Designing a minibinder against a Verrucomicrobiae phosphoesterase

The starting design is a 71-residue minibinder with three helices, two of which lie against a phosphoesterase from Verrucomicrobiae. The structures and all effects on binding described here are a computer model's estimates, presumably reasonable but not measured.

Target sequence, possibly one domain of the protein: MPRVGLISDTHGHLDPQVLGHFTGVDHIVHAGDIGWPGVLLELEALAPVTAVSGNTDVHPTWRETELVRLHDRVLLIHHIVEPHRLKPDLQRRILRDRPDVVVFGHTHATFCEVIDGVMYVNPGSAGRARFGQSRTIALLHWETGTTELDVEFIELGR

Starting binder sequence: MSESEEDFAGATPEQRLRRLEKKFGEMVEYFENFLKNDGDDPEEKEEMEKKFEKLKKFFKRERKKILKRMQ

A model of the two together, with the target as the first chain:
Amino acid sequence: MPRVGLISDTHGHLDPQVLGHFTGVDHIVHAGDIGWPGVLLELEALAPVTAVSGNTDVHPTWRETELVRLHDRVLLIHHIVEPHRLKPDLQRRILRDRPDVVVFGHTHATFCEVIDGVMYVNPGSAGRARFGQSRTIALLHWETGTTELDVEFIELGR
Amino acid sequence: MSESEEDFAGATPEQRLRRLEKKFGEMVEYFENFLKNDGDDPEEKEEMEKKFEKLKKFFKRERKKILKRMQ
Repeated sequence: MPRVGLISDTHGHLDPQVLGHFTGVDHIVHAGDIGWPGVLLELEALAPVTAVSGNTDVHPTWRETELVRLHDRVLLIHHIVEPHRLKPDLQRRILRDRPDVVVFGHTHATFCEVIDGVMYVNPGSAGRARFGQSRTIALLHWETGTTELDVEFIELGR
Repeated sequence: MSESEEDFAGATPEQRLRRLEKKFGEMVEYFENFLKNDGDDPEEKEEMEKKFEKLKKFFKRERKKILKRMQ
């Protein structure tokens, strides 16, 4: 059963709890606002990491969009997404690449909704808490050969 | 639009090593840019240097683990 760790908006801080929750995943996706590249290095030790740059990332080495194929699913990763009001360029990209899942961040709020056959997932923010907001990550998993996708959100505390 | 495509059925130790080395290279570039552009505050510089050394040791340990699996 494929399992993927979803994390976003770390802003230079990787909570050690994440390492435990992501043990045994096949892949990790970071949806942007990474901050400190050491975050990606620590995650890479657990599983292959795909990451995109977010609006607060100052280093130009990360791409804005990544597409990854994991078993029988395709994930598109992009930091700023409005699932109910897609920008034309992103809408065209989604129609072209036909992802099963779009993973995004930016809002620091969890989101999970299927729209026109595409699951949009925001794992929330895994960085330091802001104004009492929850800190979260997510696990995405499925059985190959089925159409069902499951998302579990995990609270990291305050 | 920048993009890349990857197809994972499972990562070999060789692929894991290459990816780990790439991530370490990104960390090195970040640190070098910090020293050139933002390293004026002594407290920030010392903190960044400690973070970099800590993760450099982490990288060396993880690299050794992967290399053992390739033997």

The site is a short target helix running from P37 to A45, together with nearby loops. From the binder's second helix, L20 and F24 rest on target L41, while M27 and Y30 cover target W36 and P37. Binder R19 and K23 form salt bridges with target E44, and R16 hydrogen-bonds to the backbone of target A45. From the third helix, M48, K51 and L55 lie against target W36, and F58 and F59 meet target L41. F8, in the binder's first helix, touches target H27, P48 and L70.

Every substitution is in the binder. Each variant is built from, and compared with, the best design so far, called the parent.

Problem: What happens with M48K and K51R, both in the third helix?

Solution: The pair is predicted to strengthen binding. R51 keeps the lysine's contact with target W36 and adds a hydrogen bond to the backbone of target G12, while K48 only grazes the tryptophan that methionine lay against. Binder E26 also gains contact with target H59. Arginine's flat, hydrogen-bonding tip plausibly suits a spot between a ring and a loop backbone, though neither substitution is tested alone. Both are carried forward.

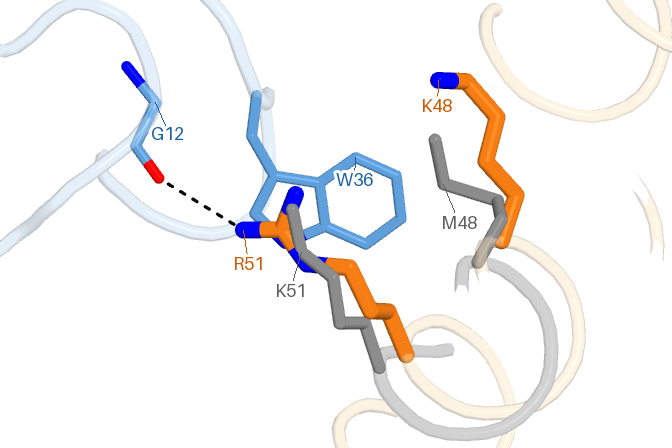
K51R and M48K beside target G12 and W36, with old side chains in gray, new ones in orange and target residues in blue. Here and below, any dashes link polar atoms that lie close in one sampled model; a bond that most other predictions lack is treated as absent in the text.

Problem: How does a variant with L20V, E29W and F58H fare?

Solution: It scores far below the parent, and the model cannot place it reliably on the target. In the parent, L20 and F58 both cover target L41, while E29 skims target H59, P60 and T61. A shorter valine and a more polar histidine may leave that leucine poorly buried, but the large new tryptophan could also contribute.

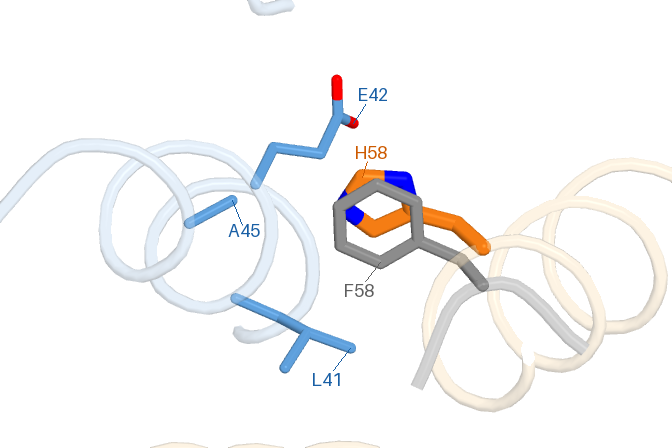
F58H with target L41, E42 and A45.

Problem: What do L20A and N33F do in the second helix?

Solution: They are predicted to weaken binding greatly, leaving no dependable binding arrangement. Alanine lacks most of the side chain that L20 lays against target L41 and E44, and N33 has no lasting target contact to lose. Lost packing at position 20 is the likelier cause, although the phenylalanine cannot be ruled out.

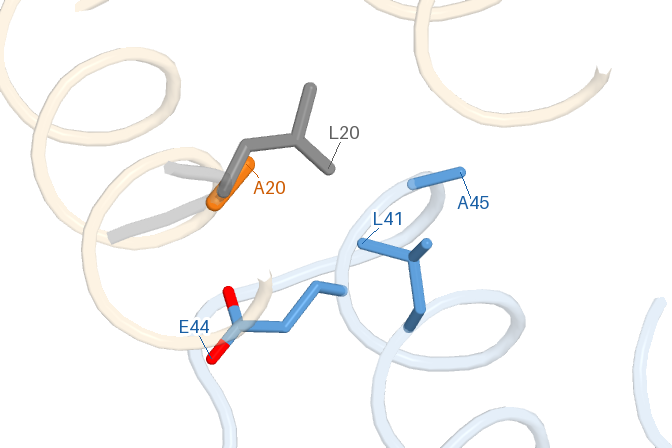
L20A next to target L41, E44 and A45.

Problem: What is the effect of F58Q alone?

Solution: This variant is predicted to bind more weakly. The phenylalanine in the third helix spans target L41, E42 and A45, whereas glutamine retains only E42. The binder's neighboring F59 loses its contact with L41 as well. A broad nonpolar ring appears to suit this face of the target helix better than a narrow polar side chain.

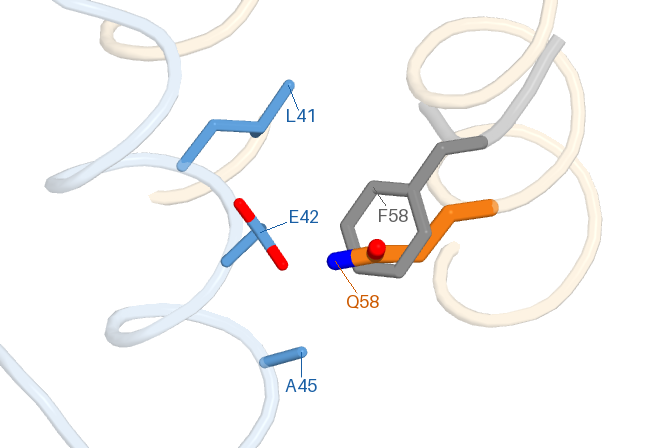
F58Q and target residues L41, E42 and A45.

Problem: How do R19K and L20F compare with the parent?

Solution: Predicted binding is reduced. K19 touches target E44 and P48 just as arginine does, and F20 keeps the leucine's contacts with target L41 and E44 while also reaching A45. These contacts do not explain the decline, but they show that touching more of the target need not improve a design.

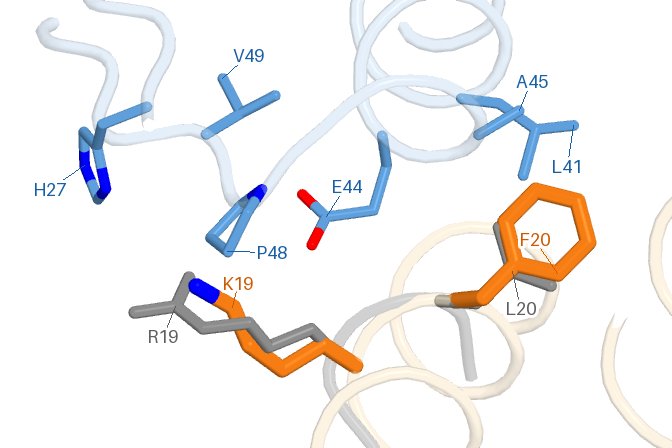
R19K and L20F with target residues including L41, E44, A45 and P48.

Problem: What follows from combining M27Q, F52T and F58H?

Solution: Predicted binding falls sharply, and the binder's position becomes uncertain. The parent's M27 sits against target W36, G38 and L41, its F52 brushes W36, and its F58 covers L41, E42 and A45. All three replacements are more polar, which probably suits this largely nonpolar patch poorly. Their separate effects are unknown.

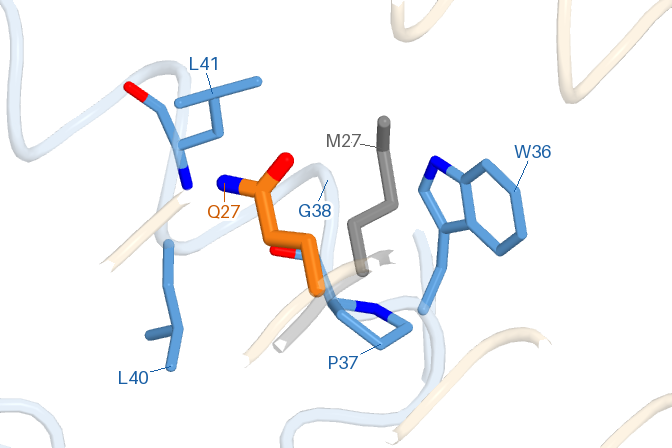
M27Q near target W36, P37, G38 and L41, with the variant laid onto the parent's pose.

Problem: What about Y30K with F52Y?

Solution: The variant scores well below the parent and yields no trustworthy complex. Y30, in the second helix, rests on the rings of target W36, P37 and H59, and a flexible, charged lysine may be a poor replacement for its flat face. F52 has only marginal contact with target W36, but an added hydroxyl there could disturb the binder's own packing.

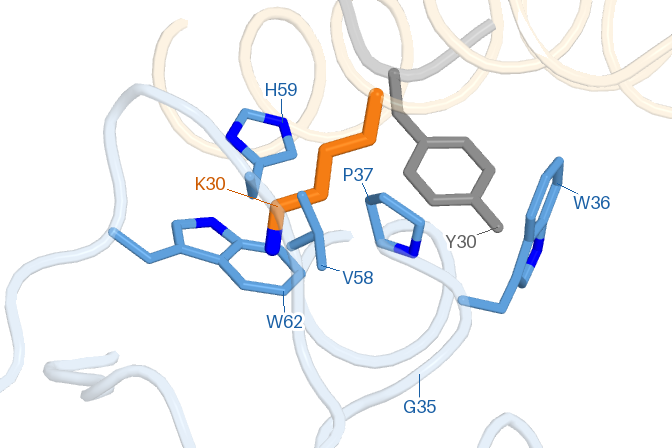
Y30K near target W36, P37 and H59, with the variant overlaid on the parent's pose.

Problem: What does S4G do, near the start of the first helix?

Solution: Predicted binding is essentially unchanged. The serine has no consistent contact with the target, and the glycine comes only fleetingly against target R63, E66 and L67. This position seems to contribute little, and the parent is kept.

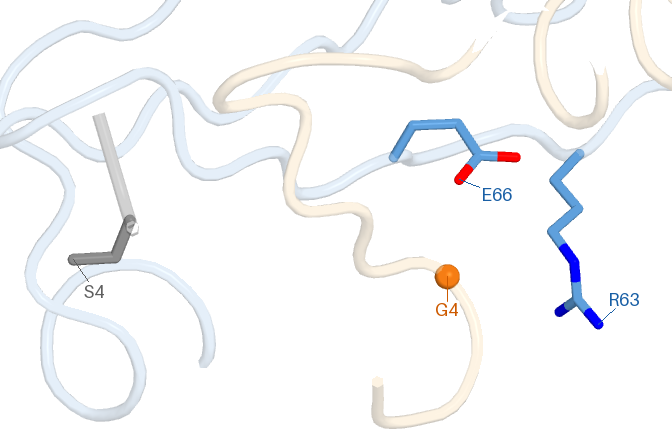
S4G beside target R63 and E66, with the old binder laid onto the new pose.

Problem: How does the design respond to L20H and F58I?

Solution: It is predicted to bind much more weakly, with no convincing placement on the target. Both original side chains contact target L41. Histidine brings polarity to that surface, and isoleucine, though nonpolar, lacks the reach of phenylalanine. Either change could be responsible.

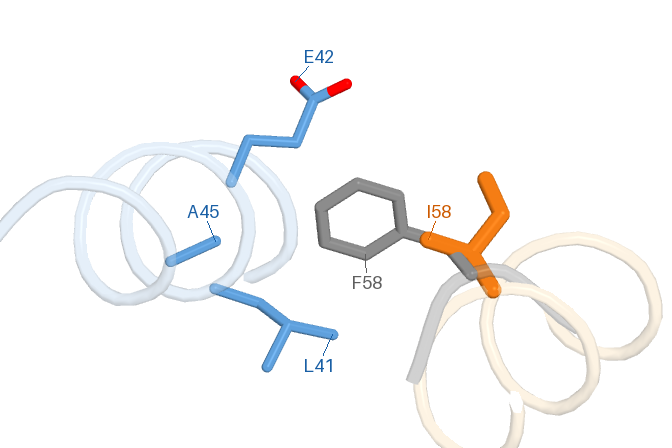
F58I by target L41, E42 and A45, with the variant superposed on the parent's pose.

Problem: What happens when Y30K is paired with F59A?

Solution: Predicted binding is greatly reduced, and the model settles on no reliable arrangement. The variant gives up both the tyrosine over target W36, P37 and H59 and the phenylalanine against target L41. Y30K has now fared badly with different partners, which suggests that the ring matters without isolating its effect.

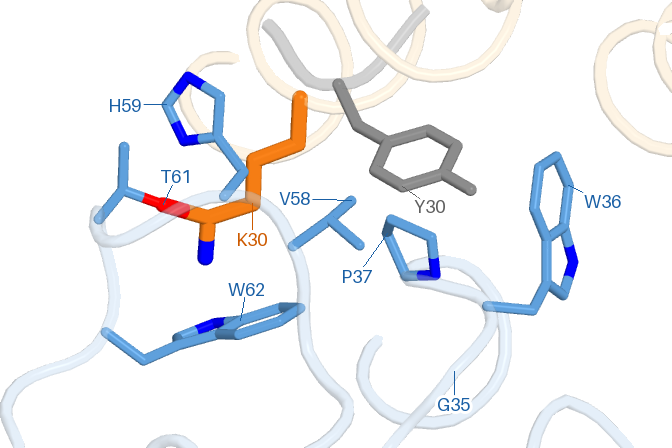
Y30K among target residues including W36, P37, H59 and W62.

Problem: What is the result of D7E, E26M and F59I?

Solution: Together they score far below the parent, and how the variant would sit is unclear. Binder E26 lies against target H59, with a backbone hydrogen bond to it and another hydrogen bond to target W62. Methionine cannot offer the same polar side-chain chemistry. F59I also removes a ring from target L41, so either may matter, whereas D7 has no regular target contact.

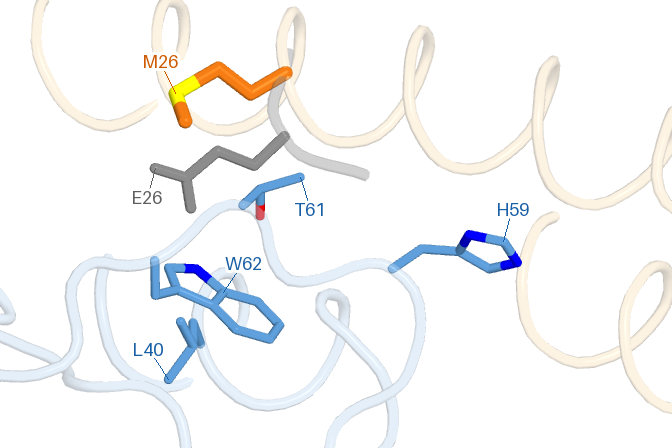
E26M with target L40, H59, T61 and W62.

Problem: How do F8W and E26S affect the design?

Solution: They are predicted to weaken binding. Binder S26 still hydrogen-bonds to target H59, but loses the glutamate's packing there and its bond to target W62, perhaps because serine is too short. At binder position 8, the phenylalanine just skirts target D26 in this parent, and tryptophan finds no stable contact. The losses point toward position 26, though they do not prove it.

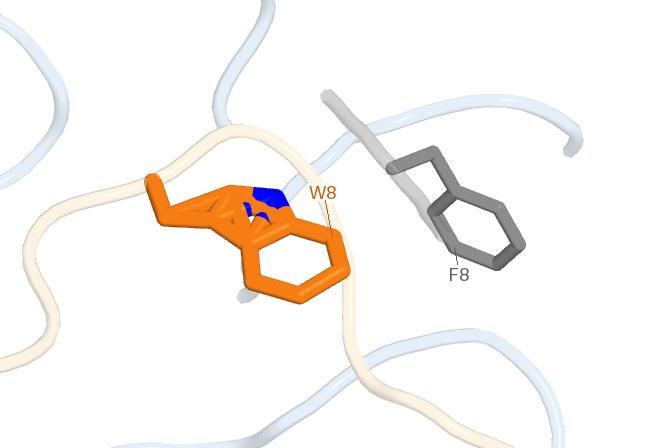
F8W with the old binder laid onto the new pose, and no target residue close enough to be drawn.

Problem: What does M27Y do on its own?

Solution: The variant is predicted to bind more weakly. Tyrosine hydrogen-bonds to target W36 and lies against W36 and P37, but gives up the methionine's contacts with target G38 and L41. The new bond apparently does not make up for the lost packing.

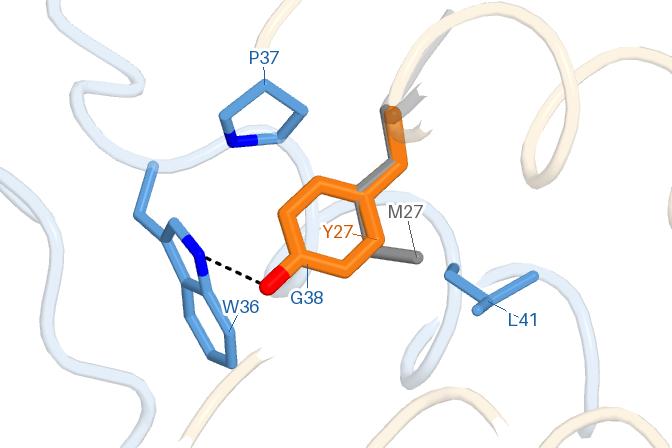
M27Y alongside target W36, P37, G38 and L41.

Problem: What comes of E6M with R16F?

Solution: Predicted binding drops steeply, and the binder shifts on the target. F16 touches target A45 and L46 but cannot make the arginine's hydrogen bond to the A45 backbone. Binder R19 gains a bond to the backbone of target E44, yet E26 loses its packing on target H59 and its bond to W62, and M27 comes away from target L41. Position 6 stays clear of the target, so R16F is the more probable source of the shift.

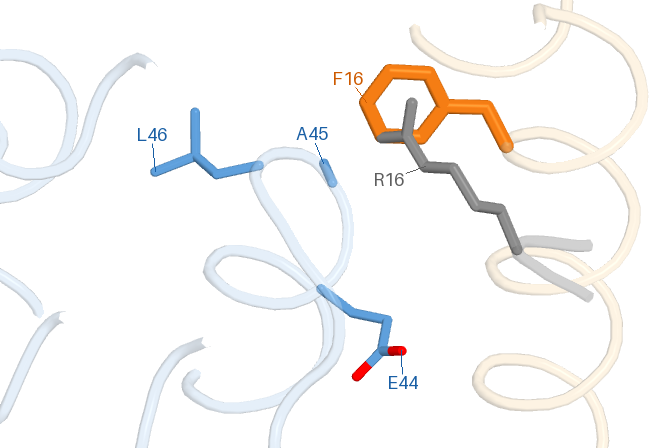
R16F with target E44, A45 and L46.

Problem: What does M27V do on its own?

Solution: Valine is predicted to strengthen binding, and this variant becomes the parent. It keeps the methionine's contacts with target W36 and L41 and trades G38 for P37. Unlike tyrosine, it touches both the proline and the leucine, and unlike glutamine it is nonpolar. A compact hydrophobic side chain seems to fit this space best among those tried.

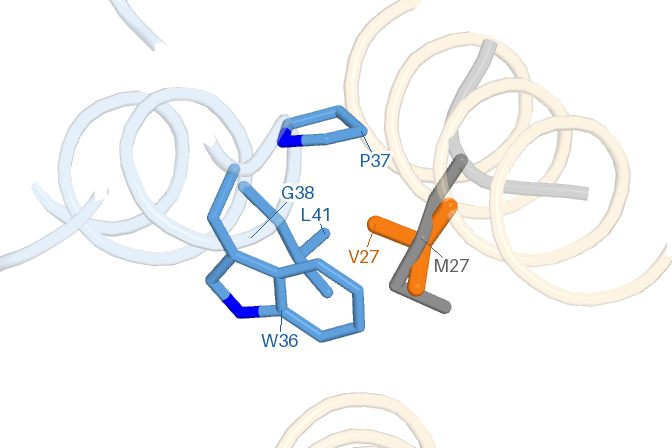
M27V alongside target W36, P37, G38 and L41.

Problem: How does the new parent respond to E6Q, F8L and L55A?

Solution: Predicted binding is improved, and all three are kept. Position 6 remains out of contact, and L8 lets go of target L70, which F8 touches in this parent. Where L55 lay against target W36, G38, L41 and E42, alanine only brushes W36 and L41. Meanwhile, binder K23 gains packing and a hydrogen bond to the backbone at target V49, and E26 reaches target T61. Less bulk may let the second helix settle better, but no single substitution can be credited.

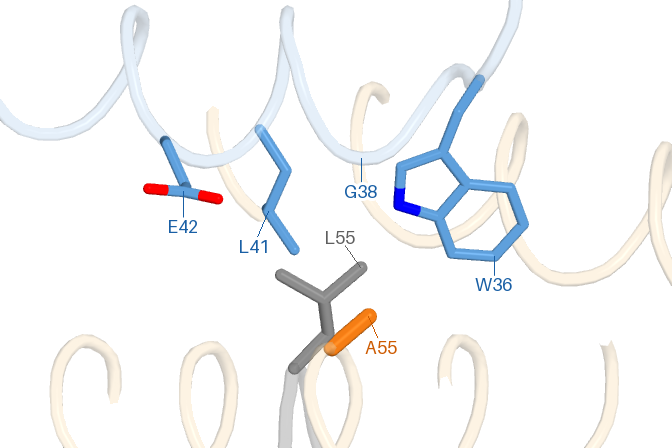
L55A with target W36, G38, L41 and E42.

This last variant is the best overall, carrying E6Q, F8L, M27V, M48K, K51R and L55A. It is predicted to bind far more tightly than the starting design, with a confidently modelled interface.

Final binder sequence: MSESEQDLAGATPEQRLRRLEKKFGEVVEYFENFLKNDGDDPEEKEEKEKRFEKAKKFFKRERKKILKRMQ

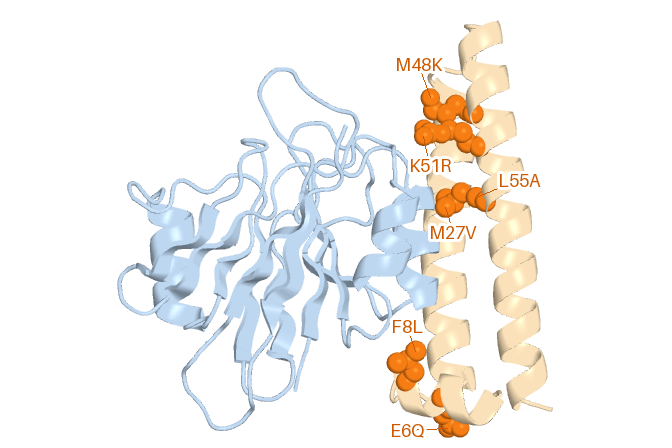
The whole final complex, with the target in pale blue, the binder in pale orange and side chains that differ from the start as orange spheres.

For this target, the predictions favor nonpolar cover over target L41, W36 and P37. In the binder, that means leucine at 20, phenylalanine at 24, 58 and 59, a compact valine at 27 and tyrosine at 30. Only positions 27 and 58 among these are tested singly, and F24 is never varied.

Around that core, the predictions favor polar side chains with reach. Binder R19 and K23 pair with target E44, E26 and E29 engage the target loop from H59 to W62, and R51 bonds to the backbone of target G12 while resting on W36. Large side chains at binder positions 8 and 55 appear dispensable.

The predictions argue against glutamine at binder position 58 and tyrosine at 27. With less certainty, because the substitutions come in groups, they also discourage replacing L20 or F59, putting lysine at 30, removing the glutamate at 26 and putting phenylalanine at 16.